# An antibody Fv against a Streptomyces DUF6221 family protein

The target, a DUF6221 family protein from Streptomyces: MDESEMLAFWQWCLDEDEQAARVALNRTTTTRRMIRGQWMEDTVQPPEWRRSAWSPTRVLAEVAAKRKRLAELSVAIEAGHDSYDLASTLLPYELLPYADHAGYNEAWRP

The starting heavy and light variable domains: VH: QVQLQQPGAELVKPGASVKLSCKASGYSSDYVPMNWVKQRPGQGLEWIGNVLPYNGNTNYNEKFKNKATLTVDTSSSTAYMQLSSLTSDDSAFYYCVRLNKKFGPYWGQGTLVTVSA VL: EIVMTQAAPSVPVTPGESVSISCRSSKSLKNSNGKTFLNWFLQRPGQSPQLLIYRVSNRASGVPDRFSGSGSETAFTLRTSRVEAEDVGVYYCMQTFETLLTFGSGTKLELK

Folding the sequences together gives this model.
């Protein structure tokens, strides 16, 4: 198992998620509606985000947290003591959300 | 292909400081530590420390903790090592090194620091 | 600090010869799951070091298969069969078991 390839793949996936979420934020629109006698504002996301369980803002928060874990795992992989083993165990789990991406290697699946 | 670019030489006076640069070109990752290694002419290799570009966190060999300061400028993909209070014992080649197998291991060509009156 | 010892400072060689270079560590480089963190580098004259072997026996990309590594815990050997002129230089072992990385003193392969 090559942890360096896994870390690089994870970084690439996080960059993609961040880009998509930031583009979506720039294209989010606000409309007004009358509800029970009061004007209310609705936020309308681009079509590709309307079926998502996650807002673009939530995706950015997830990416920020995952980047911190990526940094910790990368450092742990460079040291060879038992922190290496924990990092090599956790890294395949972090990649599971991206298992349908073209660059995913099925050998990484835990 | 990643390359680590270092200046070839620096001539400095005792007691001064010098700031050595290491510019990464090609593919680079903020999540791969940059290591620094000292080699006195005709002698072996000593690890000085590393810096993680993502957050600036450093680890130092205790022998160099009061001699070297490691920093990084992610906007220019350049790592820096400042050596302070230079003496003749600091005359050496200094390499920047990435040890990650995906992005290395890559060694810069080294900077020869010469401390002379 | 893990001290890395290469007892032979130099080994004279004739092209076509097979040679072995030894390295010992002051502590085991083997972790709880049996992985061992010993690496070998070659520094050719006038060049930066280059990785040959990682984790005892794995050849780095582009390294000829005449190079092989072996060893366990504290005692390690780099072997090269049929030495070529381009193999001259200084060979260093290096441990990545701890955050404080340490190198052996080097073993120089010289022609003759």

The site was mostly helical. The heavy chain covered target S4 to Q11 and R67 to E78, while the light chain met the A79 to H81 loop and D82, Y84 and D85 beyond it. Numbering is sequential along each chain. All structures were predicted, and the outcomes were computed from their interfaces rather than measured.

## Around target E78 and the H81 loop

Trial 1 combined heavy N100Q with light F97L and was predicted to improve binding. In CDR-H3, N100 had hydrogen-bonded to target S4, whereas the longer glutamine bonded to S74 and E78. In CDR-L3, leucine kept the backbone hydrogen bond to target H81, added one to G80, and leaned on G80 instead of H81. Either mutation could have been responsible, and both entered the parent sequence.

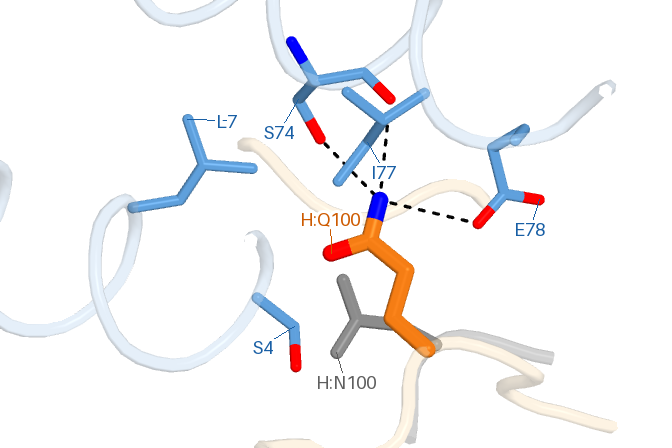
Heavy N100Q near target S4, S74 and E78, with the old side chain gray, the new one orange and target residues blue. Here and below, any dashes link polar atoms that lie close in one sampled model; only those that persist from model to model count as bonds in the text.

With heavy Y27S and light N31L in trial 2, the modelled interaction got much weaker, and no reliable complex emerged. Y27 had only grazed target A8 and Q11, but N31, in CDR-L1, had hydrogen-bonded to D85 and the G80 backbone. A leucine side chain cannot do that, which may explain the loss.

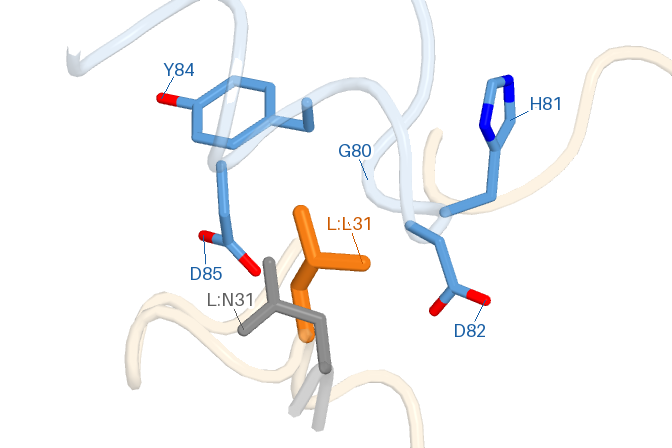
Light N31L overlaid on the parent pose, near target G80, H81 and D85.

Trial 3, heavy N35R with light L97Y, was predicted to boost binding. N35 had scarcely reached target E78, while the long, positive arginine formed a salt bridge with it. Tyrosine kept the backbone bond to target H81 and lay against that residue, giving up the G80 contacts. Elsewhere, heavy K102 gained a salt bridge to target E5. The salt bridges plausibly helped, though neither mutation was tested alone. Both were carried into the parent sequence.

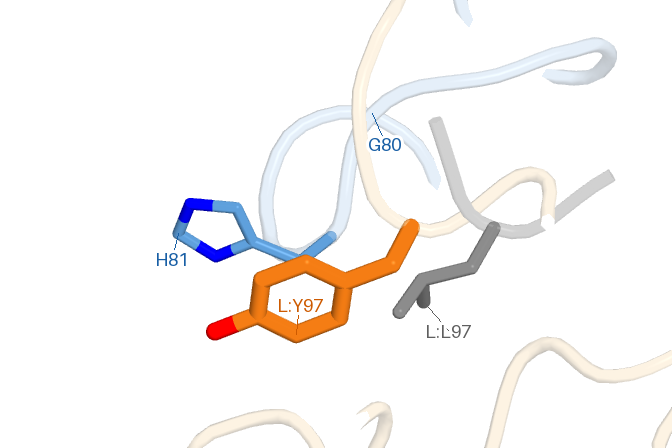
Light L97Y beside target G80 and H81.

## The helical face and the adjoining loop

Heavy Y54K and K102R, in trial 4, were predicted to diminish binding sharply, leaving the Fv without a credible placement. Y54, in CDR-H2, had rested on target R67 and A71, so lysine there risked charge repulsion. Arginine preserved the charge with which K102 had paired with target E5, but its broader tip may have fitted poorly by S4 and A8.

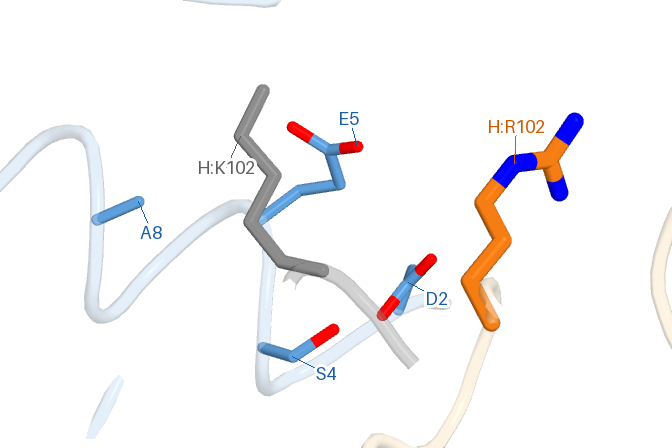
Heavy K102R superimposed on the parent pose, by target S4, E5 and A8.

Trial 5 paired heavy L99M with light Y97T, and the modelled interaction became far weaker, with no dependable structure. L99 had only brushed target E78. Threonine could in principle keep the backbone bond of Y97, but offered less surface to target H81.

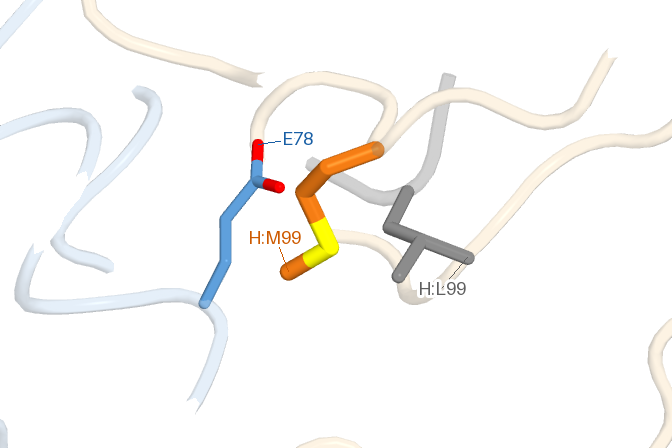
Heavy L99M near target E78, laid onto the parent pose.

In trial 6, heavy Y31K and light Y97W were predicted to impair binding severely. The binding mode became uncertain. Y31, in CDR-H1, had nestled among target Q11, R67, L70 and A71, hydrogen-bonding to R67 and, through its backbone, to S74. Lysine removed that ring and probably brought like charges together, while tryptophan may have crowded target H81.

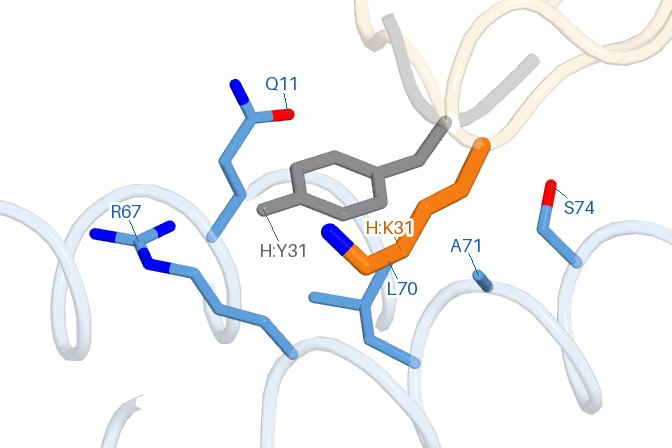
Heavy Y31K overlaid on the parent pose among target Q11, R67, L70 and A71.

Trial 7 made heavy L52I and L99M, and predicted binding fell steeply, with no convincing arrangement of the chains. L52 had sat against target V75, where a differently branched side chain might fit less well. L99M had also featured in trial 5, but its marginal position by target E78 offered no clear explanation.

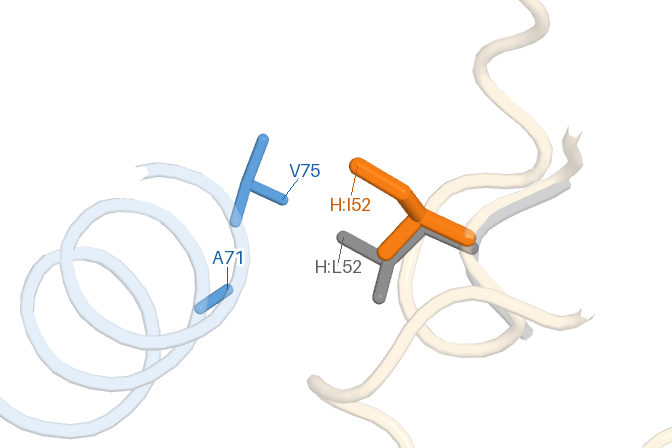
Heavy L52I by target A71 and V75, superimposed on the parent pose.

Heavy Q100N and light Y97L, in trial 8, made the modelled interaction much weaker and left the pose unresolved. Q100 had bonded to target S74 and E78, probably beyond the reach of asparagine, and Y97 had covered H81. Both replacements had appeared in earlier parents, so their effect may have depended on the surrounding residues.

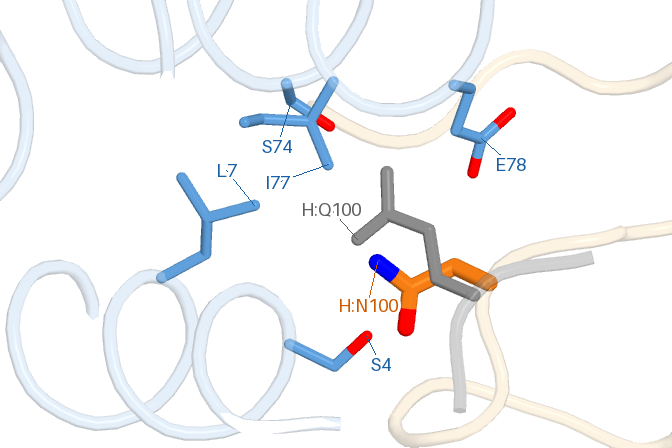
Heavy Q100N near target S4, S74 and E78.

Trial 9 introduced heavy Y27D with light Y97W and was predicted to diminish binding greatly. No trustworthy complex was obtained. The faint contacts of Y27 with target A8 and Q11 explained little, though its ring may have supported CDR-H1. Tryptophan may again have been too bulky beside target H81.

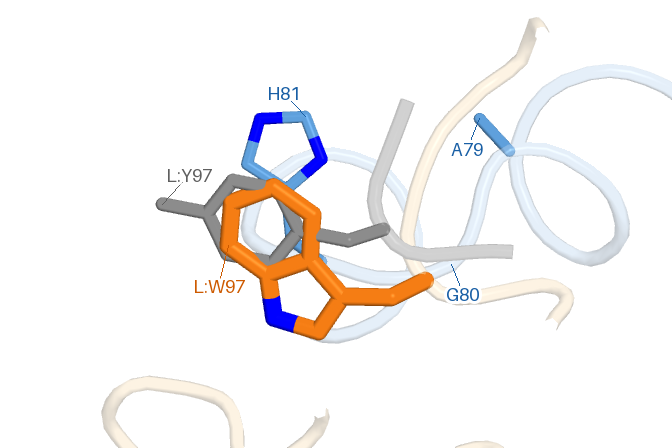
Light Y97W beside target A79, G80 and H81.

## CDR-L1 and target D85

For heavy S29G with light N33G, in trial 10, the modelled interaction was far weaker. S29 lost its hydrogen bond to target Q11, although heavy Y27 picked one up. N33 had lain against target D85 and bonded to it, whereas glycine offered only a backbone bond. Heavy Q100 also lost its bond to target E78. The glycines may have loosened both loops.

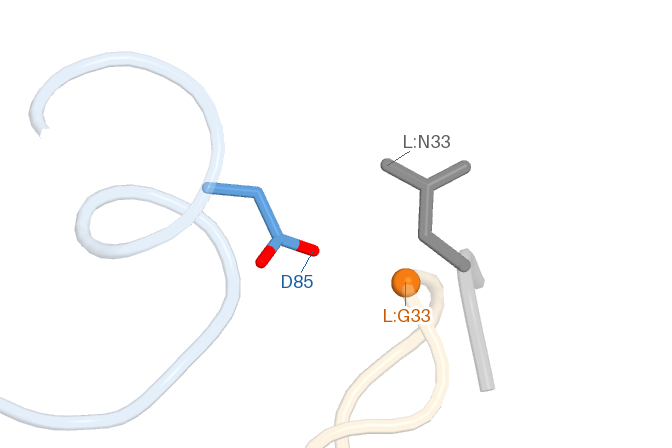
Light N33G next to target D85.

Trial 11, light N31F with T99W, was predicted to impair binding badly, and the Fv could not be placed with confidence. Phenylalanine could not reproduce the hydrogen bonds from N31 to target D85 and the H81 backbone, echoing the leucine of trial 2. T99 had only skimmed target A79 and G80, where tryptophan may have lacked room.

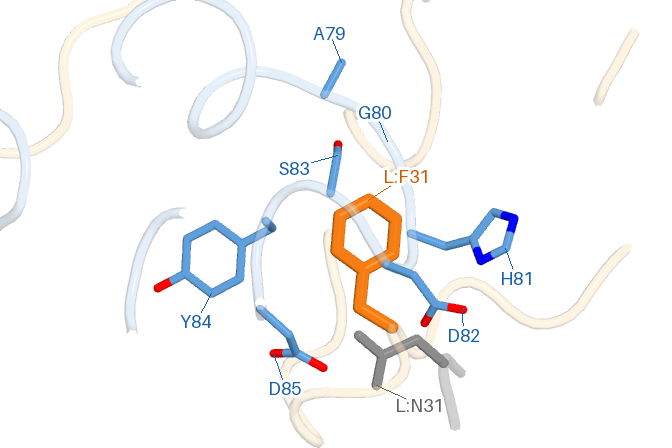
Light N31F laid onto the parent pose, near target H81, D82 and D85.

## CDR-H3 and its neighbours

In trial 12, heavy Q100L and K101V weakened the modelled interaction, though less drastically. Leucine lay among target S4, L7, S74, I77 and E78 and made a backbone bond to E78, but lost the hydrogen bonds to S74. V101 made a backbone bond to target S4, which K101 had hardly met, while heavy K102 lost its hold on S4. Greasy contact apparently did not make up for the lost polar bonds.

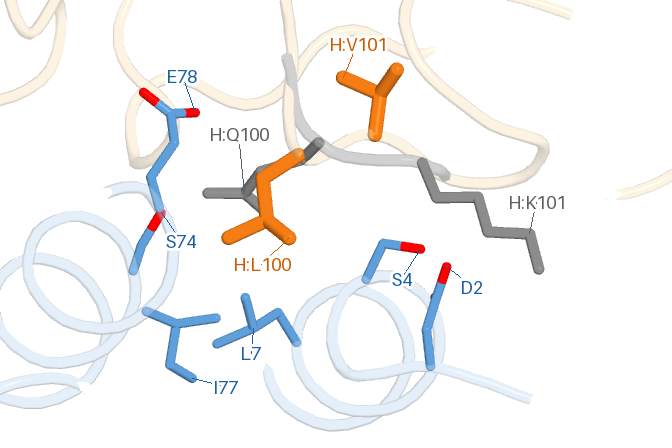
Heavy Q100L and K101V among target S4, L7, S74, I77 and E78.

Heavy K102E and light Y97L, in trial 13, were predicted to diminish binding markedly, with no settled binding mode. Glutamate replaced the salt-bridge partner of target E5 with a like charge, a probable source of repulsion. Leucine also removed the ring beside target H81.

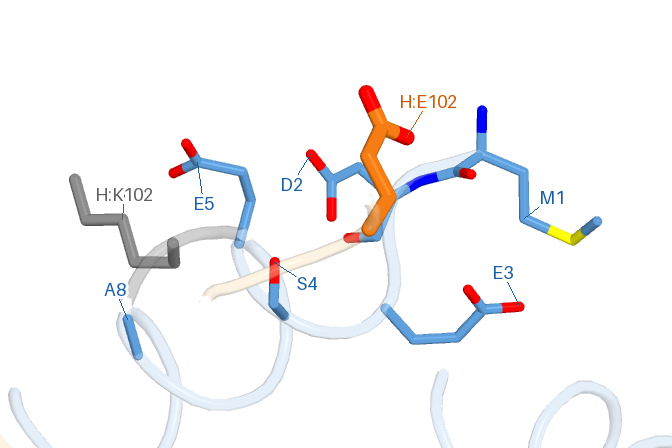
Heavy K102E overlaid on the parent pose, near target D2, E3 and E5.

Trial 14 combined heavy L52M with K101H, and the modelled interaction got much weaker. Methionine only grazed target V75, where leucine had fitted closely. Histidine contacted target I77 and Y84 and bonded to the I77 backbone, far more than K101 had done, but heavy Q100 lost its bonds to target S74. The new contacts may have come at the cost of shifting CDR-H3.

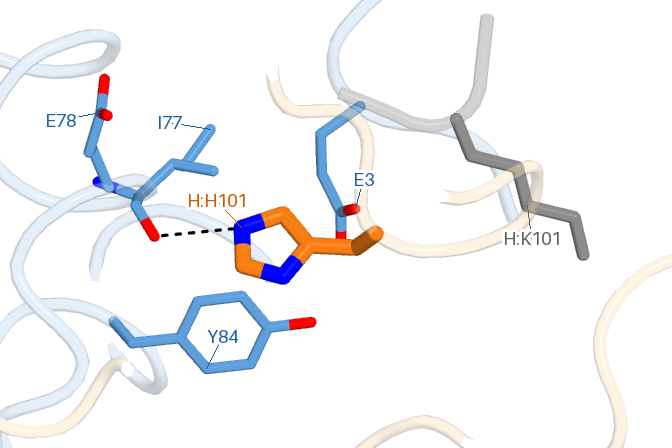
Heavy K101H near target I77, E78 and Y84, with the parent laid onto the new pose.

## The pocket around target E78 to H81

Light Y97L and T99Y, in trial 15, were predicted to impair binding heavily and yielded no reliable model. Position 97 lost its ring against target H81, while position 99 gained one at the fringe of A79 and G80. As with tryptophan in trial 11, crowding there was possible.

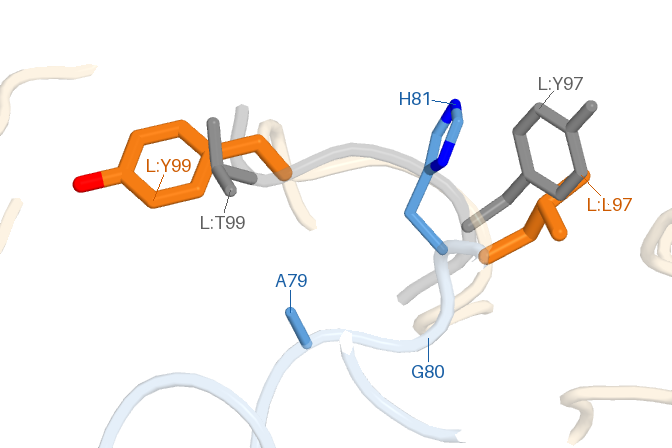
Light Y97L and T99Y by target A79, G80 and H81.

With heavy L99K and light N33V in trial 16, the modelled interaction became far weaker and its geometry uncertain. Lysine might have paired with target E78, which L99 had scarcely contacted, but no benefit was evident. Valine, like glycine earlier, lacked the amide with which N33 could bond to target D85.

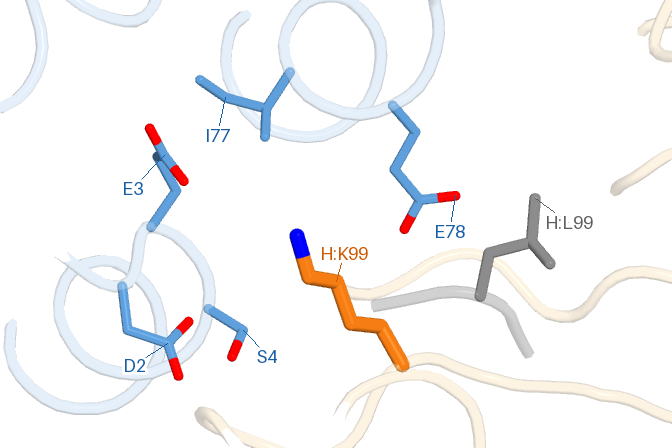
Heavy L99K near target S4, I77 and E78.

Trial 17, heavy R35L with Q100H, was predicted to diminish binding strongly, again without a credible complex. Leucine could not form the salt bridge from R35 to target E78, and a rigid histidine probably could not match the bonds from Q100 to S74 and E78.

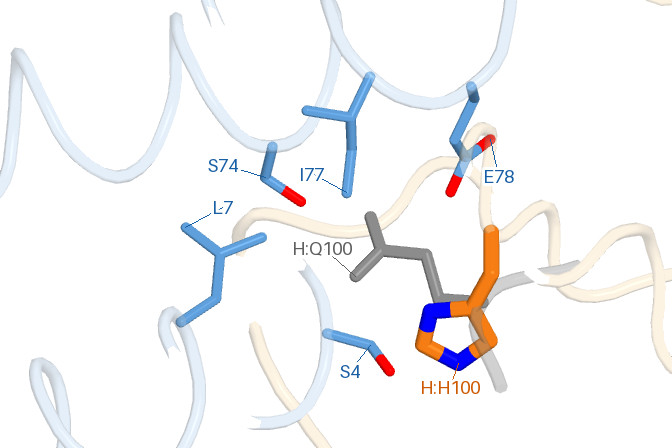
Heavy Q100H superimposed on the parent pose, near target S74, I77 and E78.

## What the target wants

The best design came from trial 3 and carried heavy N35R, heavy N100Q and light F97Y. It was predicted to bind far better than the start, with moderate confidence in its interface.

Its sequence: VH: QVQLQQPGAELVKPGASVKLSCKASGYSSDYVPMRWVKQRPGQGLEWIGNVLPYNGNTNYNEKFKNKATLTVDTSSSTAYMQLSSLTSDDSAFYYCVRLQKKFGPYWGQGTLVTVSA VL: EIVMTQAAPSVPVTPGESVSISCRSSKSLKNSNGKTFLNWFLQRPGQSPQLLIYRVSNRASGVPDRFSGSGSETAFTLRTSRVEAEDVGVYYCMQTYETLLTFGSGTKLELK

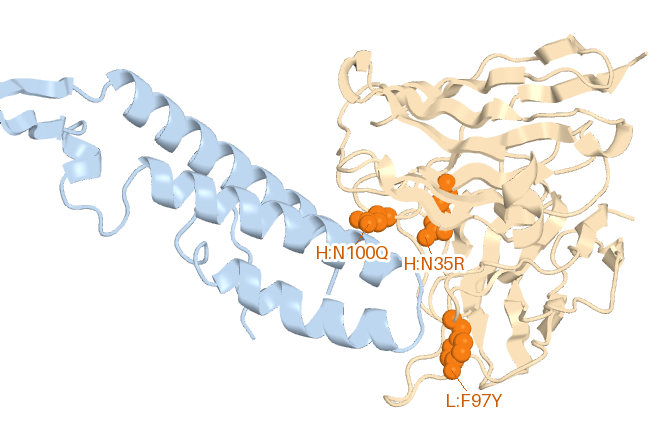
The final complex, with the target pale blue, the Fv pale orange and side chains that differ from the start as orange spheres.

The predictions favored positive partners for the acidic patches: heavy R35 for target E78, heavy K102 for E5, and light K35, which was never varied, for D85. They favored amides at heavy Q100, spanning target S74 and E78, and at light N31 and N33, facing D85. Heavy Y31 and Y54 supplied rings against the helix at target R67 and A71, heavy L52 covered V75, and light Y97 held H81 through both backbone and side chain.

The predictions argued against lysines near target R67, an acid facing E5, nonpolar replacements for those amides, and large rings at light 99. Even conservative swaps and changes at marginal contacts appeared in much weaker modelled complexes. Because mutations always came in pairs, each single-position preference remains an inference.